A nanobody against the glycine cleavage system H protein of Mycoplasmopsis

Target sequence (possibly one domain of the protein): MKKLIGKFTLEYLDDKYEYVLRLTPDAQDELISIKELKILVKENSVYSTDELFMIIHTAKEEKEFKMPIKASIIKINNSILAKPSLISSVYDDENWIATLKDINKEEYDKLDEFAMWDRYQSLIS

Starting nanobody: EVQLQASGGGLVQAGGSLRLSCAASGRTDSVKGMAWFRQAPGKEREFVTAISRLGRFTSYTDSVKGRFTISRDNAKNTVYLEMNSLKPEDTAVYYCATVSGDGSYFSLKPEAYVYWGQGTQVTVSS

Folding the sequences together gives this model.
């Protein structure tokens, strides 16, 4: 299940007790001609809500992204660092930004459910 | 400043098909993705399906997967919902909705959406 928070989704992985951070589809659609993507946070560190964590330079502008919730960073997706356009991929195994932990469960449970995108089922049918 | 007009509802027998349209007018350059909700008598509005602004992403509630198809024609500022294999439990008023600003079109909560069409009745008889 994915939850909505700002320009992001958070998917809780039950088997790992981890959360996966991704852009919403609309946030992805706003990224036209990505030139450069910088991640400003480090693995194994804790960051608070509203700390700047990512900057994306497009052909038209620089977009700043702030931490949507207090969390610890587990892993950063090295693939989007090497190829920034992957952040806007329609494939979930390409477009993830980071995995997180230590999110306040009560705050997470209050977030709006993201209508699960049926990408996997659409690819099968 | 965005107006949405839902149309195409009607009465159909179980197993039948309908095509709904949601036409946007006004400040259509601010329209992002579009969602369909439905409301049966005595029930809350529930999420049915959504499509992103560029059409690259779609989402369907489980009860309609494989039966309903959402699409859009951005030249006409219109979103379509093809409904096949209709069941009596699909009977509801269907509403299209969208957001402005940084809202999300894939929220399950009606409260996330700013602009709403007036709705179109779909009745499926057994």
């Amino acid at each position: 299940m994915k939850k909505l928070i700002g320009k992001f989704t958070l998917e809780y992985l039950d088997d790992k007790y981890e959360y996966v951070l991704r852009l919403t589809p609309d946030a992805q659609d706003e990224l036209i001609s990505i030139k450069e993507l910088k991640i400003l946070v480090k693995e194994n560190s804790v960051y608070s809500t509203d700390e700047l964590f990512m900057i994306i330079h497009t052909a038209k502008e620089e977009k700043e992204f702030k931490m949507p919730i207090k969390a610890s960073i587990i892993k950063i997706n090295n693939s989007i660092l090497a190829k920034p356009s992957l952040i806007s991929s329609v494939y979930d195994d390409e477009n993830w930004i980071a995995t997180l932990k230590d999110i306040n469960k009560e705050e997470y449970d209050k977030l709006d459910e993201f209508a699960m995108w049926d990408r996997y089922q659409s690819l099968i049918s | 400043e965005v107006q949405l007009q839902a149309s195409g509802g009607g009465l159909v027998q179980a197993g039948g098909s309908l095509r709904l349209s949601c036409a946007a007018s006004g400040r259509t350059d601010s329209v992002k993705g579009m969602a369909w909700f439905r409301q049966a008598p005595g029930k809350e509005r529930e999420f049915v399906t959504a499509i992103s602004r560029l059409g690259r992403f779609t989402s369907y509630t489980d009860s309609v997967k494989g039966r309903f198809t959402i699409s859009r024609d951005n030249a006409k500022n219109t979103v379509y919902l093809e409904m096949n294999s209709l069941k009596p439990e699909d009977t509801a008023v269907y509403y299209c909705a969208t957001v402005s600003g940084d809202g999300s079109y894939f929220s399950l909560k009606p409260e996330a959406y700013v602009y709403w069409g007036q709705g179109t009745q779909v009745t499926v008889s057994s």

The site combines a helical stretch of the target, from Pro25 to Glu30, with loop residues Asp112 to Trp117, flanked by Leu4, Lys7, Ser88 and Val90. The nanobody meets it mainly through its CDR2 and CDR3 loops. Numbering is sequential along each chain and follows no antibody scheme. None of these binders has been made or assayed, and all structures and outcomes are computed. Each candidate carries substitutions in the nanobody and is compared with the working design, the best so far.

The first candidate changes arginine 56 to tyrosine in CDR2 and leucine 108 to glutamate in CDR3. It ranks lower, and the starting design stays. Arg56 forms a salt bridge with the target's Asp29 and a hydrogen bond to its Ser88 backbone, while Leu108 rests on its Ala115. The candidate cannot be placed reliably, but losing a positive charge and adding a negative one plausibly suits this acidic site poorly.

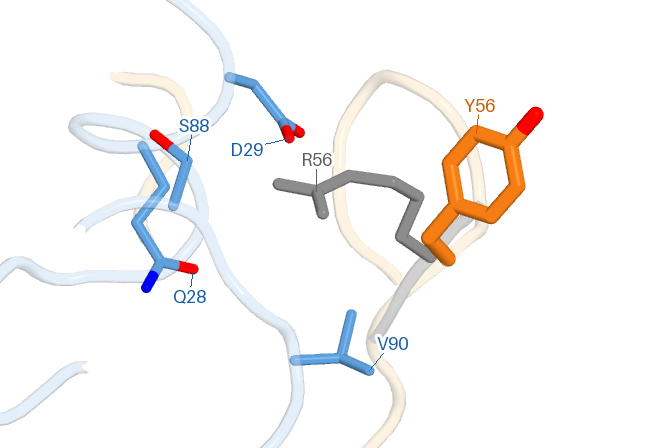
Arginine 56 to tyrosine, overlaid on the earlier pose near target Gln28, Asp29, Ser88 and Val90, with the old side chain gray, the new one orange and the target blue. The close-ups each come from a single predicted structure, whose polar contacts are dashed; the discussion ignores those that don't recur across predictions.

Tyrosine 105 to serine, in CDR3, brings a large predicted gain and gives a new working design. The tyrosine has no stable contact, whereas serine hydrogen-bonds to the target's Asp26 through both backbone and side chain. A smaller residue probably lets the loop approach the carboxylate.

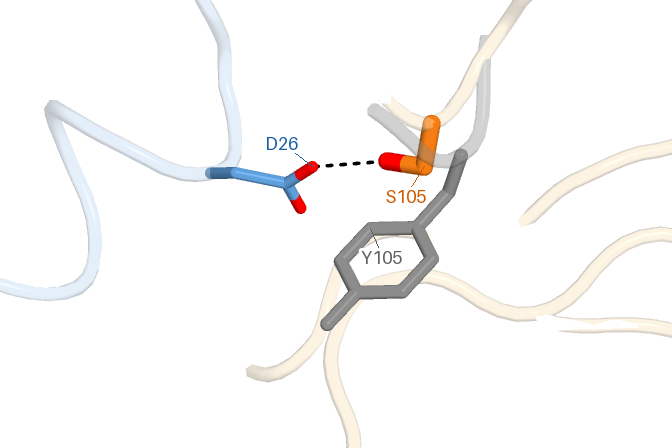
Tyrosine 105 to serine, with target Asp26.

Serine 59 to asparagine in CDR2, with phenylalanine 106 to tryptophan in CDR3, is predicted to diminish binding and is dropped. Asn59 keeps the hydrogen bond to the target's Met116 backbone and adds packing. Trp106 reaches the target's Asp26 and Trp117 but no longer packs against Ala115, and the binder's Arg53 loses a hydrogen bond to the target's Asp29. The added bulk may disturb the existing fit.

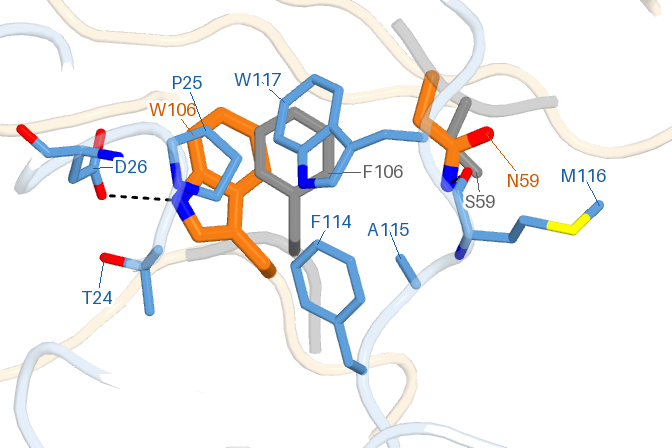
Phenylalanine 106 to tryptophan and serine 59 to asparagine, near target Pro25, Asp26 and Phe114 to Trp117.

Leucine 54 to tyrosine in CDR2, with serine 107 to proline in CDR3, ranks far lower and is set aside. Leu54 lies against the target's Asp29 and bonds to it through the backbone, while Ser107 only grazes the target. No dependable pose emerges; either the bulky ring or proline's constraint on the loop could be responsible.

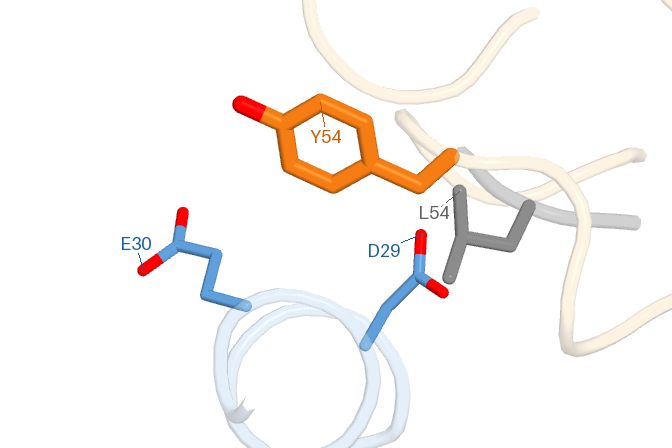
Leucine 54 to tyrosine, near target Asp29 and Glu30.

Combining leucine 54 to methionine with phenylalanine 106 to tyrosine gives a predicted loss, so neither is kept. Met54 preserves leucine's contacts, and Tyr106 adds a hydrogen bond to the target's Asp26. However, the binder's Gly33 and Arg53 lose backbone bonds to the target's Asp26 and Asp29, so the new bond may come at the expense of others.

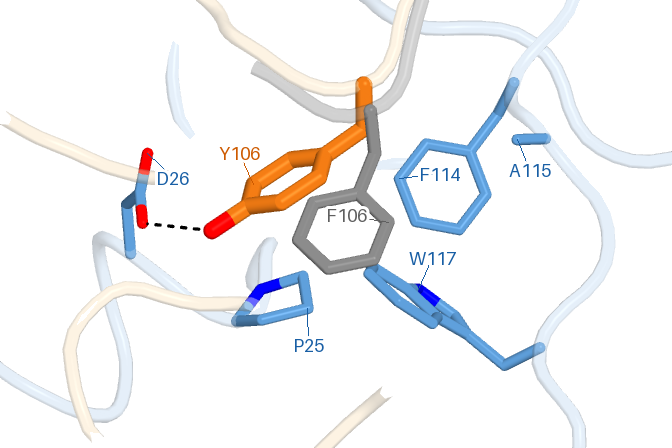
Phenylalanine 106 to tyrosine, near target Pro25, Asp26, Phe114, Ala115 and Trp117.

Serine 107 to asparagine and lysine 109 to tyrosine, both in CDR3, are together predicted to be advantageous and join the working design. Asn107 packs against the target's Leu4 and Asp112 and hydrogen-bonds to the latter. Tyr109 stays against Asp112 but gives up lysine's salt bridge, and the binder's Ser104 gains a bond to the target's Asp26. The longer reach of the amide may matter, though neither substitution is tried alone.

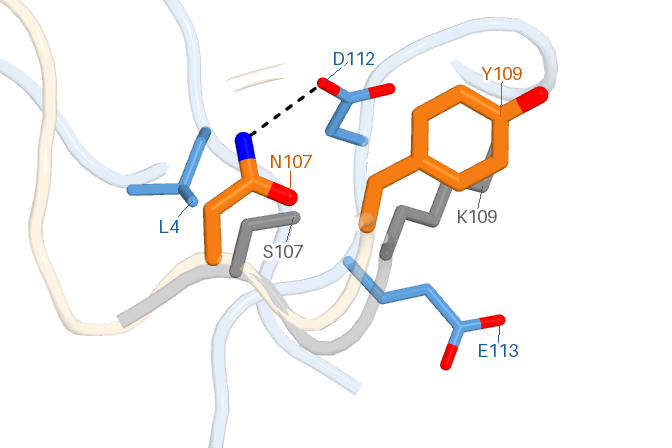
Serine 107 to asparagine and lysine 109 to tyrosine, near target Leu4, Asp112 and Glu113.

Phenylalanine 57 to alanine in CDR2, with asparagine 107 to glutamine, is predicted to be severely damaging and is discarded. The Phe57 ring lies against the target's Pro25, Gln28, Val90 and Trp117, a surface that a methyl group could hardly cover. Glutamine may also overreach the target's Asp112, but the pose is too uncertain to tell.

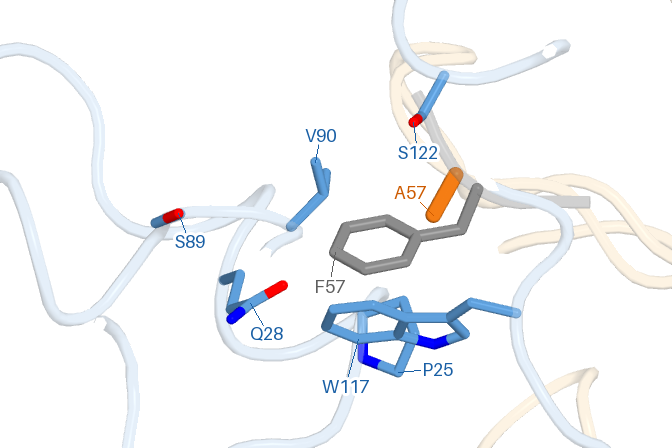
Phenylalanine 57 to alanine, near target Pro25, Gln28, Val90 and Trp117.

With valine 99 to threonine and serine 105 to alanine, both in CDR3, the candidate ranks higher and becomes the working design. Neither residue at 99 has a steady target contact. Ala105 loses the side-chain bond to the target's Asp26 but keeps the backbone bond, and the binder's Tyr109 now also touches the target's Glu113. The contacts do not clearly explain the gain, but they suggest that small size matters more at 105 than a hydroxyl.

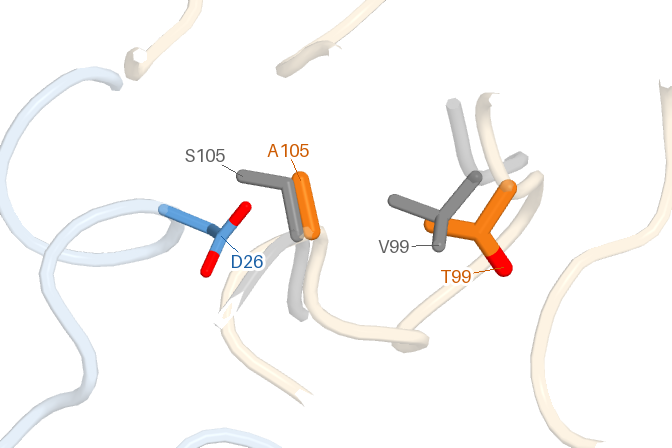
Serine 105 to alanine and valine 99 to threonine, with target Asp26.

A large predicted loss follows arginine 56 to glutamine with glycine 103 to leucine in CDR3, and both are left behind. The pose is unresolved. Neutral glutamine cannot replace the salt bridge to the target's Asp29, and leucine may crowd the loop where glycine just brushes the target's Asp26.

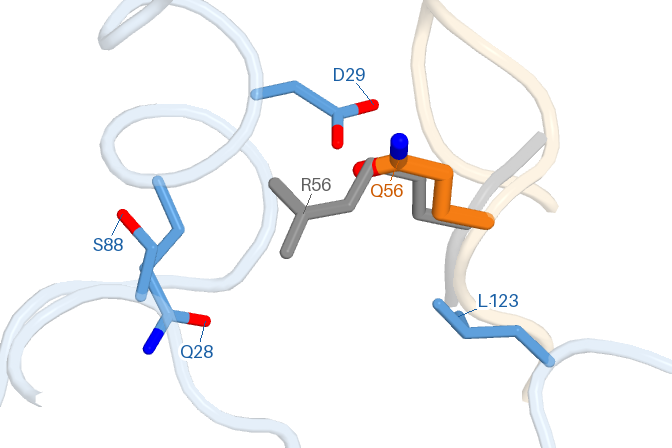
Arginine 56 to glutamine, overlaid on the earlier pose near target Gln28, Asp29, Ser88 and Leu123.

Leucine 54 to isoleucine, on its own, ranks lower, so leucine remains. Isoleucine holds the contacts with the target's Asp29 but loses leucine's packing against Ile32, and the binder's Ser59 and Leu108 each lose a packing contact too. Branching nearer the backbone seems to fit this spot less well.

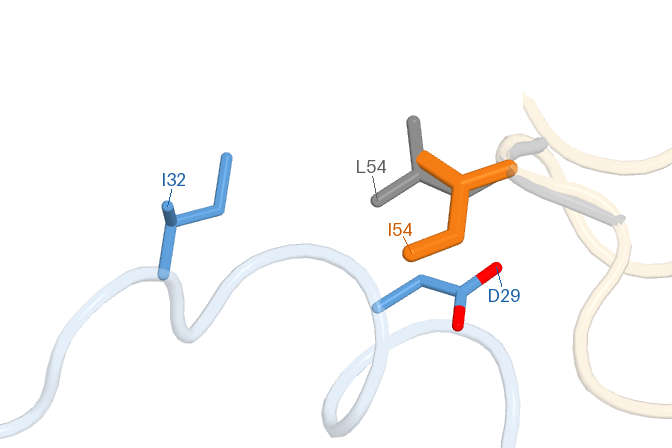
Leucine 54 to isoleucine, with target Asp29 and Ile32.

Aspartate 102 to asparagine in CDR3, with phenylalanine 106 to tryptophan, is predicted to diminish binding sharply and is not adopted. Asn102 loses contact with the target's Lys7, perhaps because it lacks the complementary charge. Trp106 keeps its backbone bond to the target's Ala115 but trades packing against Met116 for Asp26, a seemingly poor exchange for a largely nonpolar ring.

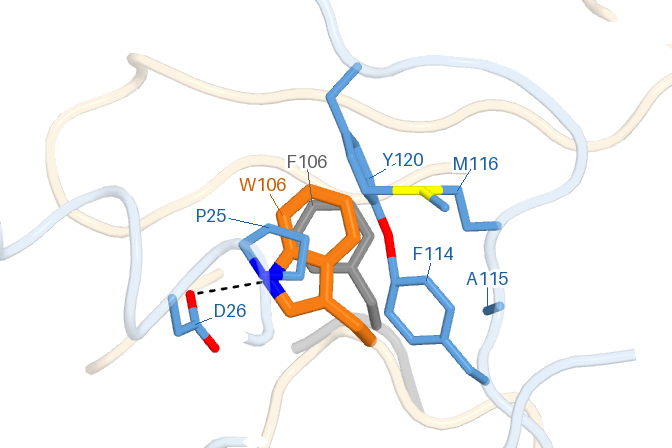
Phenylalanine 106 to tryptophan, near target Pro25, Asp26, Phe114, Ala115 and Met116.

Phenylalanine 57 to isoleucine, with phenylalanine 106 to tyrosine, ranks much lower and leaves the working design unchanged. Both original rings touch the target's Pro25 and Met116, so altering them together may disrupt one shared patch. Without a trustworthy pose, the new contacts are unknown.

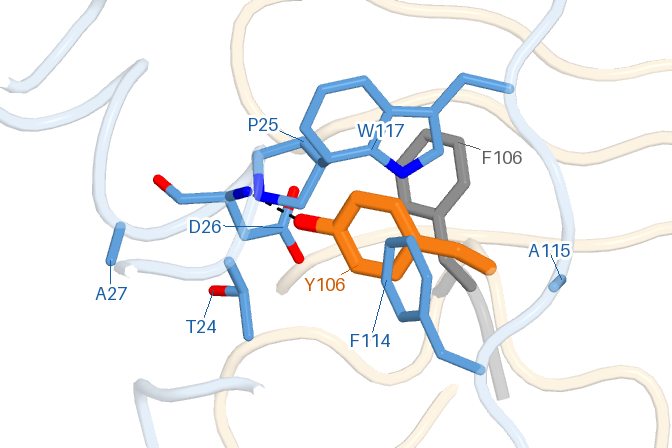
Phenylalanine 106 to tyrosine, near target Pro25, Asp26, Phe114 and Ala115.

Arginine 53 to phenylalanine and phenylalanine 57 to asparagine, both in CDR2, give a steep predicted loss and are dropped. Residue 53 retains its backbone bond to the target's Asp29. Asn57 hydrogen-bonds to the target's Pro25 backbone and Arg119, but abandons Gln28, Asp29, Val90 and Met116, and the binder's Arg56 loses its bond to the target's Ser88. The new polar contacts appear not to replace the ring's broad packing.

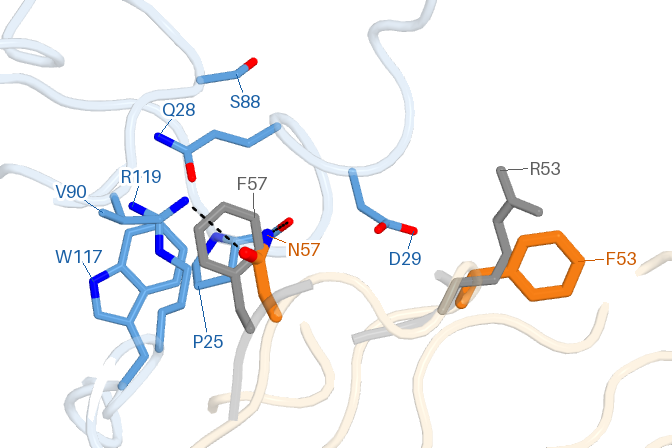
Phenylalanine 57 to asparagine and arginine 53 to phenylalanine, near target Pro25, Gln28, Asp29, Val90 and Arg119.

Serine 104 to asparagine with alanine 105 to arginine, in CDR3, is predicted to be highly damaging and is not carried forward. Both original residues hydrogen-bond to the target's Asp26, and Ser104 also touches its Leu4. The candidate finds no convincing pose. Arginine's charge would complement Asp26, but there may be too little room for larger side chains.

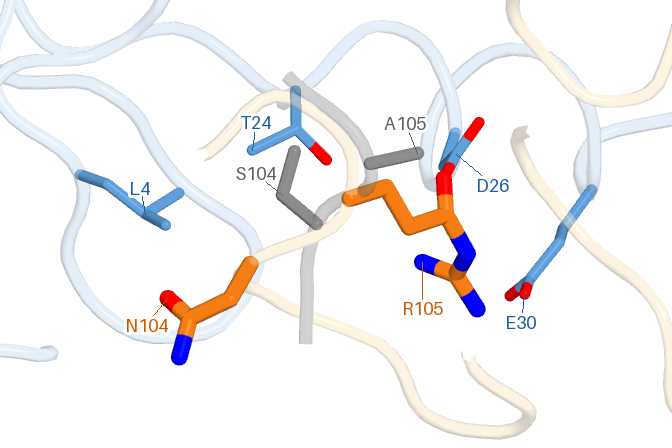
Serine 104 to asparagine and alanine 105 to arginine, near target Leu4, Thr24, Asp26 and Glu30.

Changing arginine 53 to tyrosine and serine 59 to arginine ranks far lower, and the working design stands. Tyr53 keeps the backbone bond to the target's Asp29. Ser59 bonds to the target's Ala115 backbone and touches Met116, whereas Arg59 packs only against Phe114. The binder's Asp102 and Leu108 also lose contacts, perhaps because the long side chain unsettles the fit.

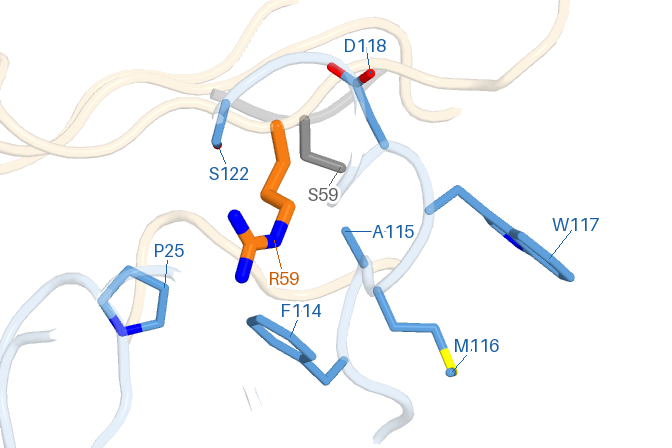
Serine 59 to arginine, near target Pro25 and Phe114 to Asp118.

Phenylalanine 57 to leucine with asparagine 107 to glutamine produces a large predicted loss, and neither is retained. The pose shifts: Leu57 touches only the target's Pro25 and Gln121, while Gln107 leaves Leu4 and Asp112 for Phe114. The binder's framework residue Phe47 also loses the target's Ala115. These chemically conservative substitutions apparently alter shape enough to reseat the nanobody.

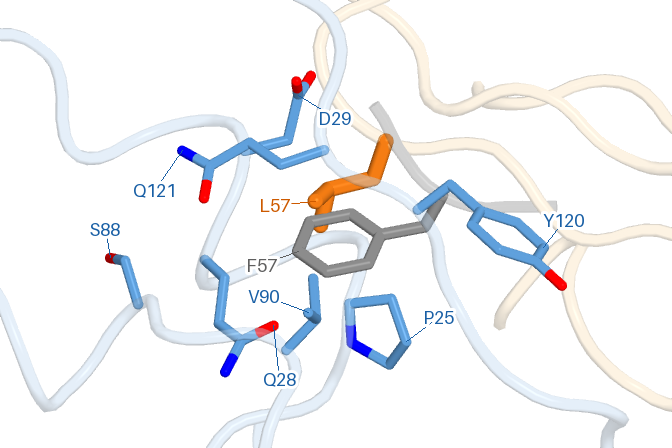
Phenylalanine 57 to leucine, near target Pro25, Gln28, Val90 and Gln121.

Phenylalanine 57 to isoleucine, now alone, is predicted to diminish binding greatly, so phenylalanine stays. Isoleucine still touches the target's Pro25 and Gln28 but no longer reaches Asp29, Val90 or Met116. With no second substitution involved, this suggests that hydrophobicity is insufficient without the ring's breadth.

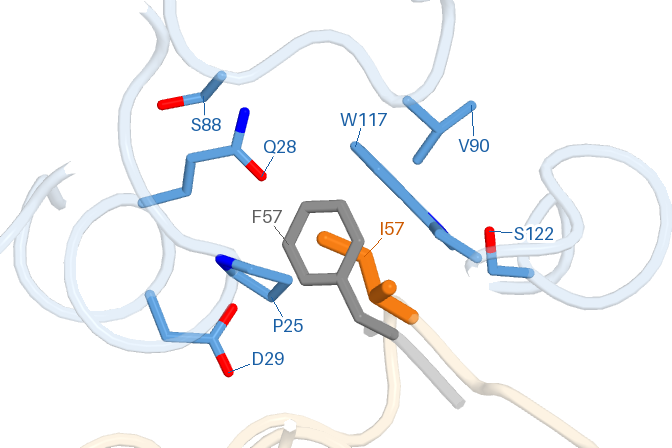
Phenylalanine 57 to isoleucine, near target Pro25, Gln28, Asp29 and Val90.

Arginine 56 to aspartate with serine 59 to phenylalanine ranks far lower and is discarded. No reliable pose results. Asp56 would face the target's Asp29 with a like charge in place of a salt bridge, and Phe59 could not form serine's side-chain bond to the target's Ala115 backbone.

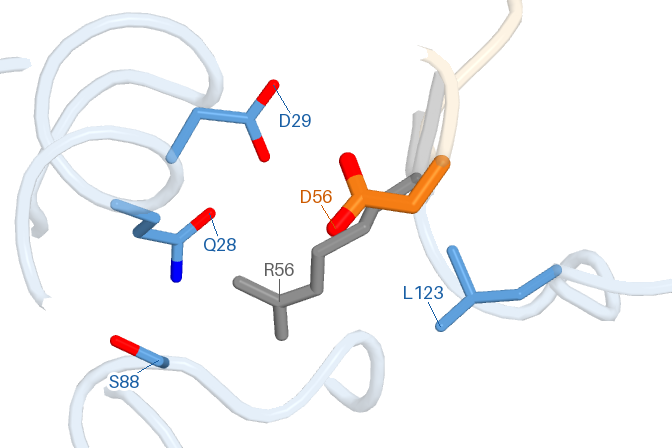
Arginine 56 to aspartate, overlaid on the earlier pose near target Gln28, Asp29, Ser88 and Leu123.

The best design overall carries valine 99 to threonine, tyrosine 105 to alanine, serine 107 to asparagine and lysine 109 to tyrosine, all in CDR3. It ranks far higher than the start, and its interface is predicted with confidence.

Final nanobody: EVQLQASGGGLVQAGGSLRLSCAASGRTDSVKGMAWFRQAPGKEREFVTAISRLGRFTSYTDSVKGRFTISRDNAKNTVYLEMNSLKPEDTAVYYCATTSGDGSAFNLYPEAYVYWGQGTQVTVSS

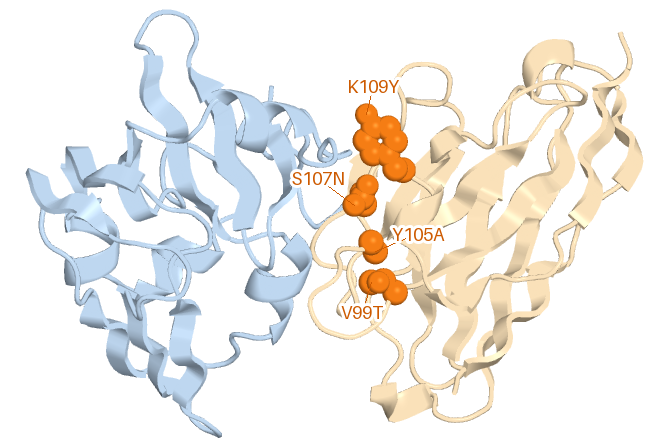
The final complex, with the target pale blue, the binder pale orange and the side chains that differ from the start as orange spheres.

The predictions favor a binder that covers the target's Pro25 with two phenylalanines: Phe57 extending toward Val90, and Phe106 toward Phe114, with a backbone bond to Ala115. Around the target's Asp29 they favor Arg56 for a salt bridge and Leu54 for packing that reaches Ile32. At the target's Asp26 they favor small residues, Ser104 and Ala105, that can hydrogen-bond at close range. Asn107, Leu108 and Tyr109 line the target's Asp112 and Glu113, while Ser59 meets its Ala115 backbone and Asp102 its Lys7.

The clearest things to avoid, according to single substitutions, are tyrosine at 105 and isoleucine at 57 or 54. Evidence from paired substitutions is less direct, but it argues against any other loss of the ring at 57, removing the positive charge at 56, and enlarging residues 59, 104 or 106. Throughout, the predictions favor a close fit that preserves existing contacts over bulk that merely adds new ones.